# Nanobody design against a DUF2288 domain-containing protein from Cyanobacteriota

Target sequence: MSDLRAELTQSVDEAEWEWLIPHVQRDAVILVTPGLSLVDVGEALASDNSQSVQQWIDEQLITKPSIDQVGKWNGDRQKRFHTLILQPFVLVQEIAA

Starting nanobody, numbered sequentially like the target: QVQLVESGGGSVQPGESLRLSCQASGRISDFYAMAWYRQAPGKQRELVARITGTVLIIYGDSAWGRFTISRDNTRNTVYLQMTSLNVEDTAVYYCNGGLLDLPGSITLGEYWGRGTQVTVSS

Every structure and binding outcome here is a computed prediction, and none has been measured.

## Round 1: tyrosine 32 to phenylalanine

Q: The starting nanobody is the first template. What happens when its CDR1 tyrosine loses the hydroxyl?

A: The replacement is predicted to diminish binding, so the template stays. Tyr32 rests against the target's Leu45 and Phe89, whereas the variant cannot be placed confidently. The hydroxyl appears to matter, although those hydrophobic contacts do not explain why.

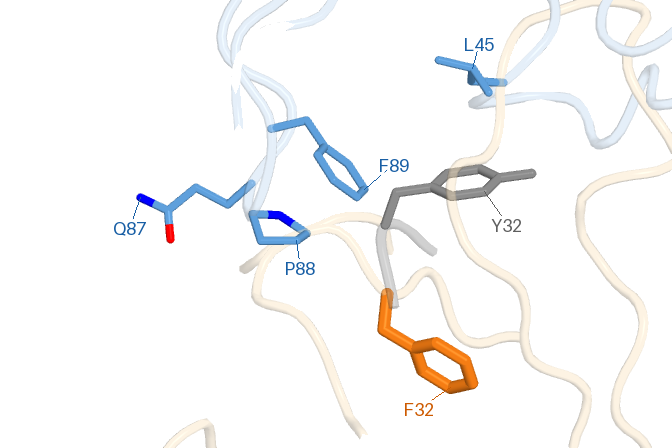
Tyrosine 32 to phenylalanine, overlaid on the template's pose near target Leu45 and Phe89, with the old side chain gray, the new one orange and target residues blue. In every panel, a dashed line is a polar contact in that particular model; the text counts only contacts that most of the models share.

## Round 2: isoleucine 106 to tryptophan

Q: How does the nanobody fare with a large aromatic at this CDR3 position?

A: Tryptophan is expected to hurt binding badly and is dropped. Ile106 fits against the target's Ile57 and Thr63, but no reliable complex emerges with Trp106. The rigid double ring may be too bulky for this spot.

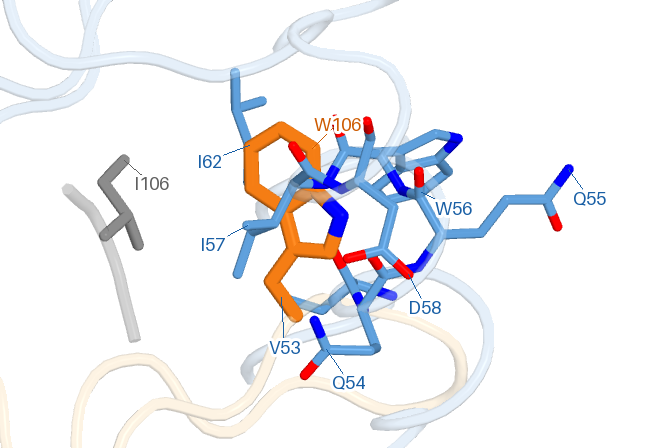
Isoleucine 106 to tryptophan, overlaid on the template's pose near target Val53, Ile57 and Ile62.

## Round 3: leucine 100 to valine

Q: What does shortening this CDR3 side chain do?

A: It is predicted to diminish binding sharply, and leucine stays. Leu100 touches the target's Phe89, while the valine variant has no dependable pose. Valine is also hydrophobic, so the likely problem is its shorter reach.

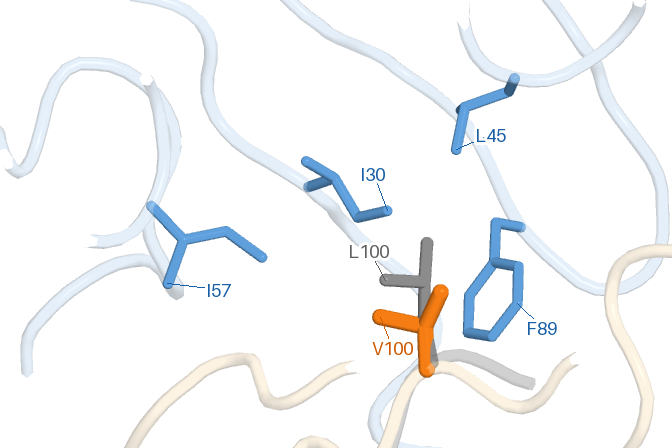
Leucine 100 to valine, with target Ile30, Leu45, Ile57 and Phe89.

## Round 4: phenylalanine 31 to proline, tyrosine 32 to lysine

Q: What comes of these neighboring replacements in CDR1?

A: Together they are expected to hurt severely, and neither is kept. Phe31 only grazes the target's Gln87 and Pro88, while Tyr32 covers Leu45 and Phe89. The variant's placement is uncertain. Proline could distort the loop, or lysine could put charge against a hydrophobic patch.

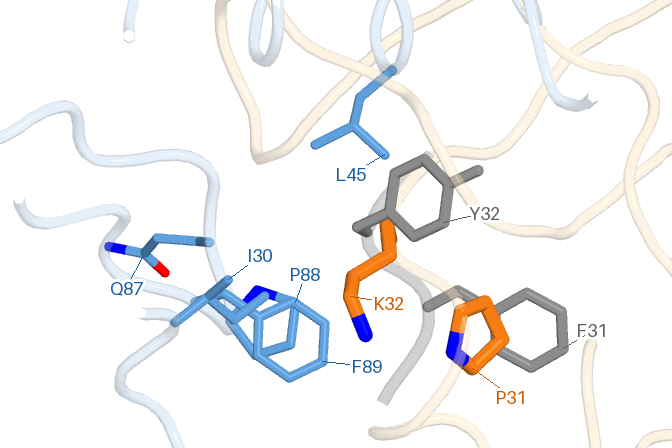
Phenylalanine 31 to proline and tyrosine 32 to lysine, overlaid on the template's pose near target Leu45, Pro88 and Phe89.

## Round 5: glycine 98 to lysine, serine 105 to glycine

Q: How does CDR3 respond to gaining a charge and losing a small polar side chain?

A: The pair is predicted to boost binding and becomes the template. Gly98 had no lasting contact, but Lys98 forms a salt bridge with the target's Asp48 and a hydrogen bond with its Ser50. Position 105 stays off the target, and the binder's Leu102 loses contact with target Lys64. Lysine is the plausible contributor, though this round does not isolate it.

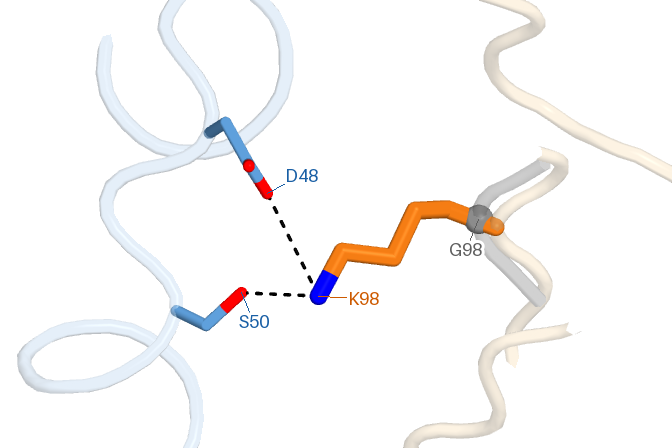
Glycine 98 to lysine, with target Asp48 and Ser50.

## Round 6: tyrosine 32 to threonine, threonine 54 to alanine, isoleucine 58 to threonine

Q: What follows from smaller side chains across CDR1 and CDR2?

A: The set is expected to hurt greatly and is discarded. In the template, Tyr32 meets the target's Leu45 and Phe89, Thr54 meets Gln87, and Ile58 meets Ser47. The variant yields no trustworthy arrangement. Lost packing surface could be responsible, but no single replacement can be blamed.

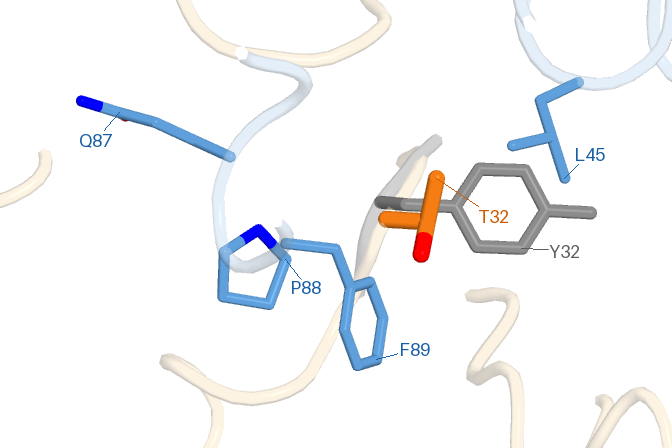
Tyrosine 32 to threonine, with target Leu45, Gln87, Pro88 and Phe89.

## Round 7: tyrosine 32 to aspartate

Q: What is the effect of an acidic residue here in CDR1?

A: Predicted binding diminishes steeply, so tyrosine remains. Its contacts with the target's Leu45 and Phe89 give way to an uncertain pose. A short, charged group probably suits that nonpolar surface poorly, and since phenylalanine also fell short, both ring and hydroxyl seem useful.

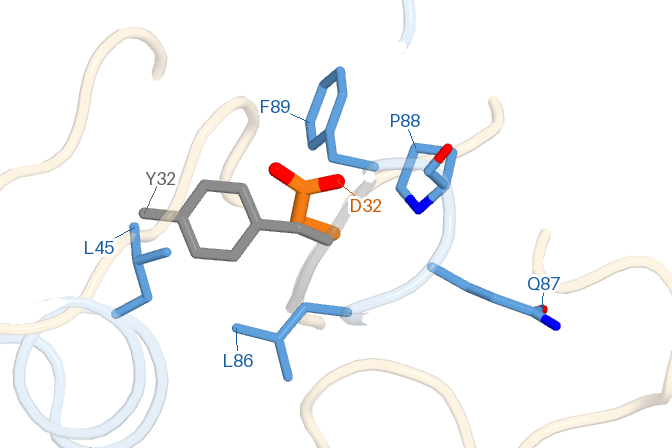
Tyrosine 32 to aspartate, overlaid on the template's pose near target Leu45, Leu86 and Phe89.

## Round 8: glycine 53 to tyrosine, valine 55 to alanine, leucine 56 to valine

Q: What if CDR2 grows at one position and shrinks at the others?

A: This is expected to hurt considerably, and the template is unchanged. Tyr53 leans on the target's Gln87, which glycine only brushed, but Ala55 loses valine's faint touch on Glu7. Val56 keeps the target's Leu4 while giving up Glu7 and Leu8, and CDR3 contacts shift too. Thinner coverage of that target helix, or the loss of glycine's flexibility, may outweigh the gains.

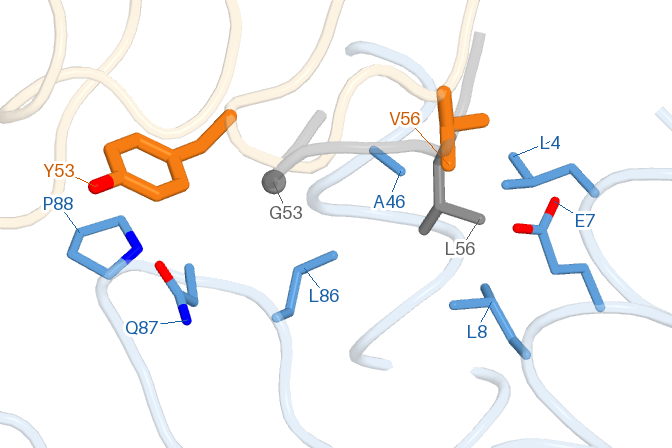
Leucine 56 to valine and glycine 53 to tyrosine, with target Leu4, Glu7, Leu8 and Gln87.

## Round 9: valine 55 to lysine

Q: What does a positive charge do at this CDR2 position?

A: Lysine is predicted to boost binding and enters the template. Val55 skimmed the target's Glu7, yet Lys55 has no persistent partner. Elsewhere, the binder's Tyr32 and Thr52 gain contact with target Leu86, and its Thr54 with target Ile85. The benefit may be indirect, through loop positioning or longer-range attraction to Glu7.

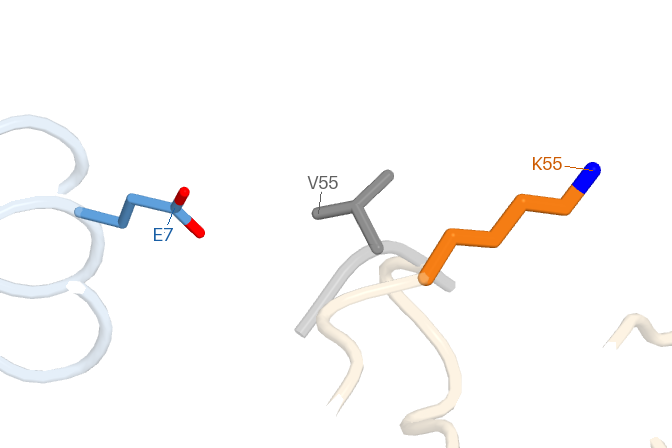
Valine 55 to lysine, with target Glu7.

## Round 10: glycine 53 to asparagine, isoleucine 106 to leucine

Q: How does an amide in CDR2 combine with a differently branched side chain in CDR3?

A: The combination is expected to hurt markedly and is set aside. Asn53 goes beyond glycine's light touch to hydrogen-bond with the backbone of target Gln87. Leu106 retains isoleucine's contacts with target Ile30, Ile57, Ile62 and Thr63. Among other shifts, the binder's Tyr32 loses target Leu86 and its Leu100 loses target Ile30. CDR2 may need glycine's backbone freedom more than a new hydrogen bond.

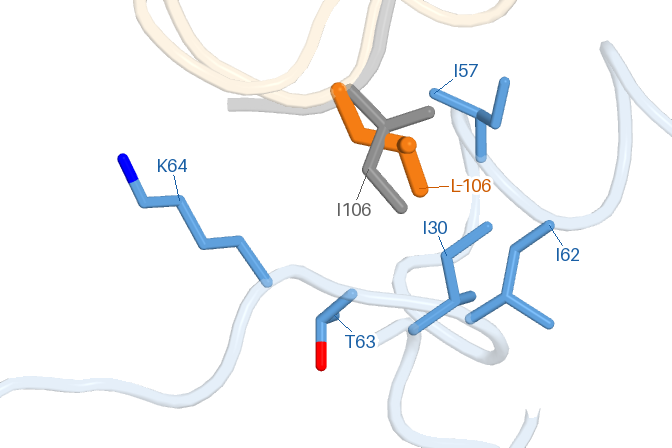
Isoleucine 106 to leucine, with target Ile30, Ile57, Ile62 and Thr63.

## Round 11: isoleucine 28 to leucine, leucine 100 to phenylalanine, isoleucine 106 to leucine

Q: What results from these hydrophobic replacements in CDR1 and CDR3?

A: Predicted binding is essentially unchanged, so the template stands. Position 28 stays clear of the target, and Leu106 preserves isoleucine's contacts. Phe100 keeps the target's Ile30 and Phe89 and adds Leu45 and Val53, without evident net benefit. Leu106 is tolerated here, which points toward Asn53 as the trouble in round 10.

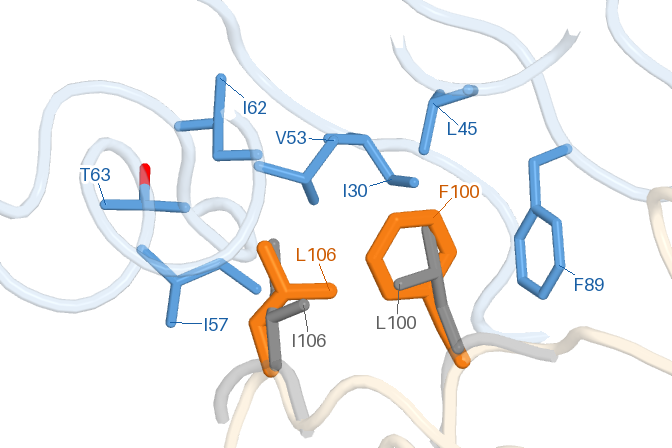
Isoleucine 106 to leucine and leucine 100 to phenylalanine, with target Ile30, Leu45, Val53, Ile57 and Phe89.

## Round 12: serine 29 to valine, phenylalanine 31 to tyrosine

Q: What happens when CDR1 trades one hydroxyl for a methyl-bearing branch and gains another on a ring?

A: The pair is predicted to diminish binding heavily and is rejected. Ser29 lightly touches the target's Pro88, as Phe31 does Gln87 and Pro88, yet the variant cannot be positioned reliably. Such marginal contacts do not explain the loss; the loop's shape may be involved.

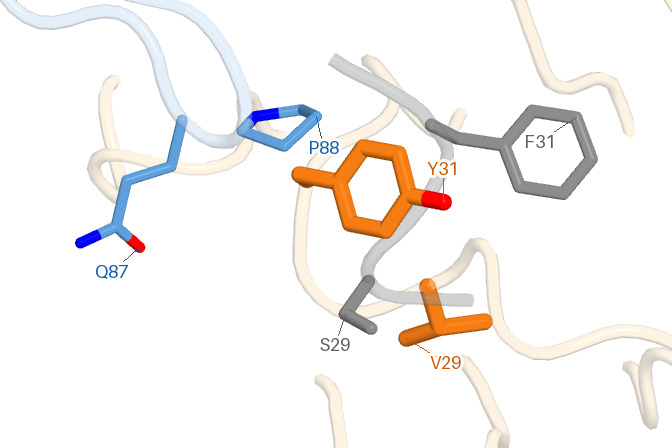
Serine 29 to valine and phenylalanine 31 to tyrosine, overlaid on the template's pose near target Gln87 and Pro88.

## Round 13: leucine 100 to arginine

Q: How does a long, charged side chain fare at this CDR3 position?

A: Arginine is expected to hurt severely and is not adopted. Leu100 sits against the target's strand residues Ile30 and Phe89, while Arg100 leaves the pose in doubt. Burying a charge there is probably costly. Taken with valine and phenylalanine, this suggests the site needs both reach and hydrophobicity.

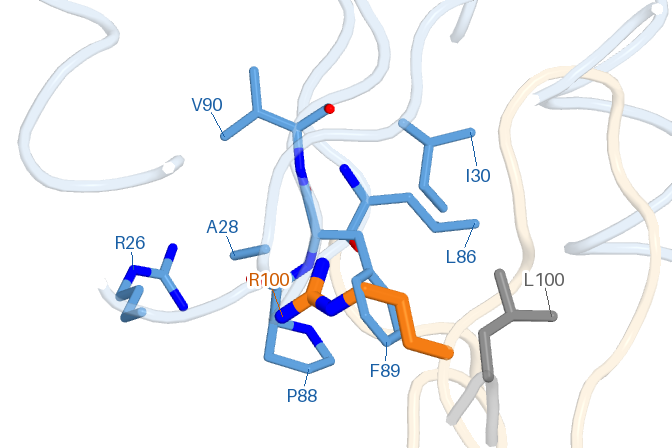
Leucine 100 to arginine, overlaid on the template's pose near target Arg26, Ile30 and Phe89.

## Round 14: threonine 52 to alanine, leucine 100 to phenylalanine, isoleucine 106 to leucine

Q: What happens when these CDR3 replacements accompany a smaller residue in CDR2?

A: They are predicted to boost binding, and all three join the template. Phe100 adds the target's Leu45 to Ile30 and Phe89, Leu106 holds isoleucine's contacts, and the binder's Leu102 regains target Lys64. Ala52 keeps target Ala46 but releases Leu86, while the binder's Thr54 leaves target Ile85 and Leu86. Compared with round 11, alanine may let the loops settle better, but that variant also differed at position 28, so the credit is uncertain.

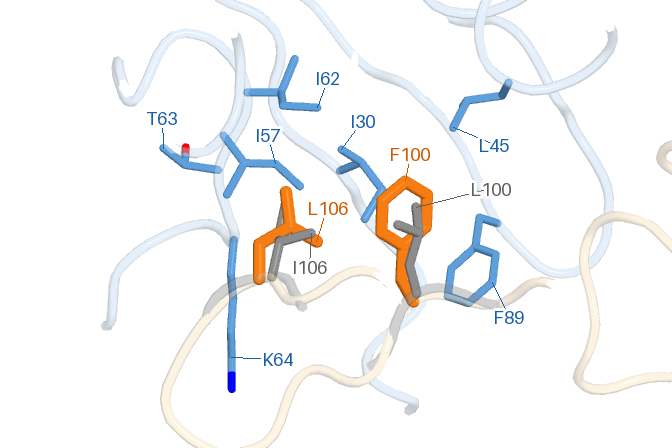
Isoleucine 106 to leucine and leucine 100 to phenylalanine, with target Ile30, Leu45, Ile57, Lys64 and Phe89.

## Round 15: lysine 98 to glycine

Q: What does restoring the original CDR3 residue do?

A: The reversal is expected to hurt, so lysine stays. Gly98 loses the salt bridge to target Asp48 and the hydrogen bond to target Ser50. The binder's Arg50 gains hydrogen bonds to the backbone of target Leu45 and Ala46, apparently without compensating. This single replacement supports a contribution from Lys98 itself.

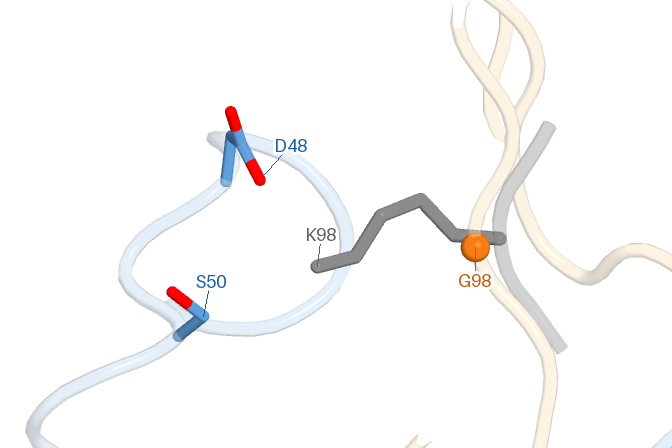
Lysine 98 to glycine, with target Asp48 and Ser50.

## Round 16: threonine 54 to leucine

Q: What is the effect of a larger, nonpolar residue here in CDR2?

A: It is predicted to leave binding about the same, and threonine is retained. Both side chains lie against the target's Gln87. Leucine finds no new partner, so its extra hydrophobic surface probably goes unused.

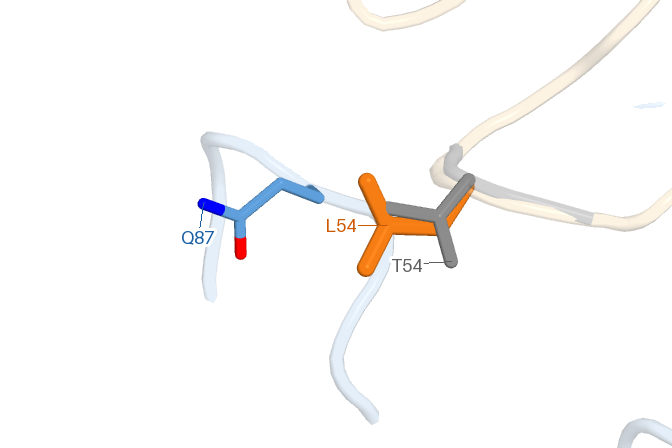
Threonine 54 to leucine, with target Gln87.

## Round 17: alanine 52 to glycine, leucine 106 to phenylalanine

Q: How does removing a CDR2 methyl combine with adding a CDR3 ring?

A: Predicted binding diminishes drastically, and the template holds. Ala52 touched the target's Ala46, and Leu106 nestled among Ile30, Ile57, Ile62 and Thr63, but the variant has no convincing pose. As with tryptophan, an aromatic at 106 may fit poorly, though Gly52 could also contribute.

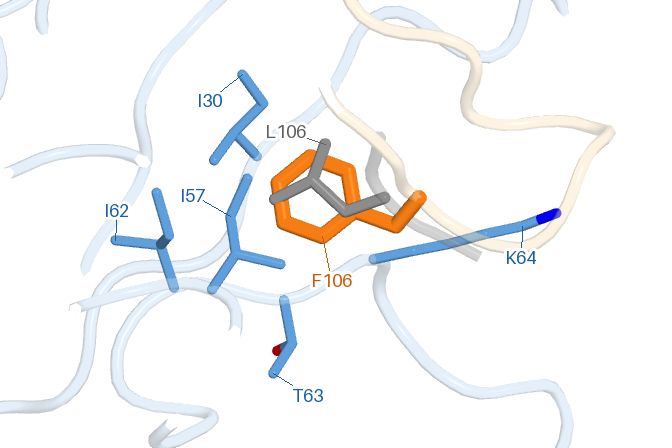
Leucine 106 to phenylalanine, with target Ile30, Ile57, Ile62 and Thr63.

## Round 18: aspartate 30 to tyrosine, arginine 50 to serine, phenylalanine 100 to methionine

Q: What comes of these replacements, one in each CDR?

A: They are expected to hurt substantially, and none is carried forward. Tyr30 presses on the target's Pro88, which aspartate only grazed. Serine at binder position 50 forfeits the salt bridge to target Asp48 and merely skims Ala46. Met100 keeps target Phe89 but trades Ile30 and Leu45 for Ile57, and the binder's Lys98 loses its hydrogen bond to target Ser50. Poorer charge pairing and altered packing could both be responsible.

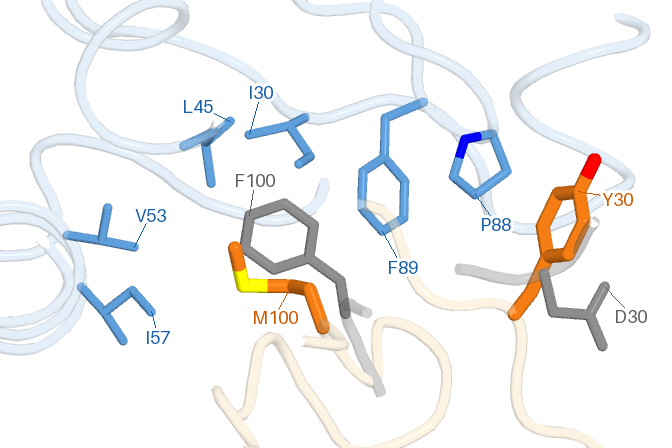
Phenylalanine 100 to methionine and aspartate 30 to tyrosine, with target Ile30, Leu45, Ile57, Pro88 and Phe89.

## The resulting nanobody and the target's preferences

The best design is the template from round 14, carrying Ala52, Lys55, Lys98, Phe100, Gly105 and Leu106. Its interface is modelled confidently, and it is predicted to bind far better than the starting nanobody.

Final sequence: QVQLVESGGGSVQPGESLRLSCQASGRISDFYAMAWYRQAPGKQRELVARIAGTKLIIYGDSAWGRFTISRDNTRNTVYLQMTSLNVEDTAVYYCNGKLFDLPGGLTLGEYWGRGTQVTVSS

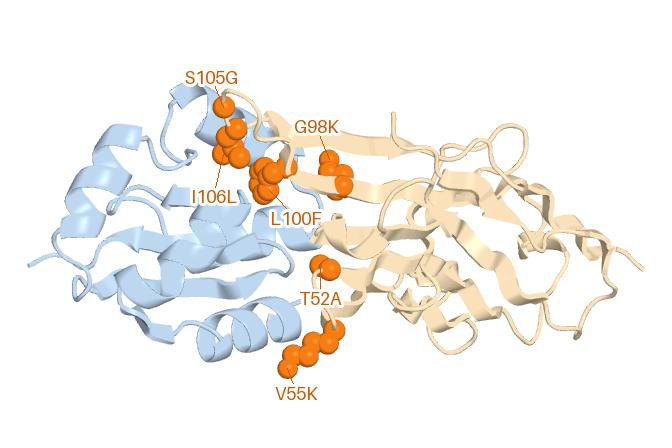
The whole final complex, with the target pale blue, the binder pale orange and side chains that differ from the start as orange spheres.

The predictions favor well-fitted cover for the target's hydrophobic surface. Binder position 32 prefers tyrosine against Leu45, Leu86 and Phe89. Position 100 takes phenylalanine or leucine against Ile30 and Phe89, and position 106 takes leucine or isoleucine by Ile57 and Ile62. The binder's Leu56, Leu102 and Leu108 extend the interface to target Leu4 and Leu8, Lys64, and Val53, respectively.

They also favor positive charge around the target's Asp48, which pairs with the binder's Arg50 and Lys98 and hydrogen-bonds with its framework Tyr37. The binder's Glu110 remains a like charge nearby, with no replacement tested. In CDR2, the favored design has alanine at 52, glycine at 53 and lysine at 55.

The predictions argue against charged or short side chains at binder positions 32 and 100, and against tryptophan at 106. More tentatively, since these came in combinations, they discourage phenylalanine at 106, replacing Gly53 or Arg50, shortening Leu56 and altering CDR1 around Phe31.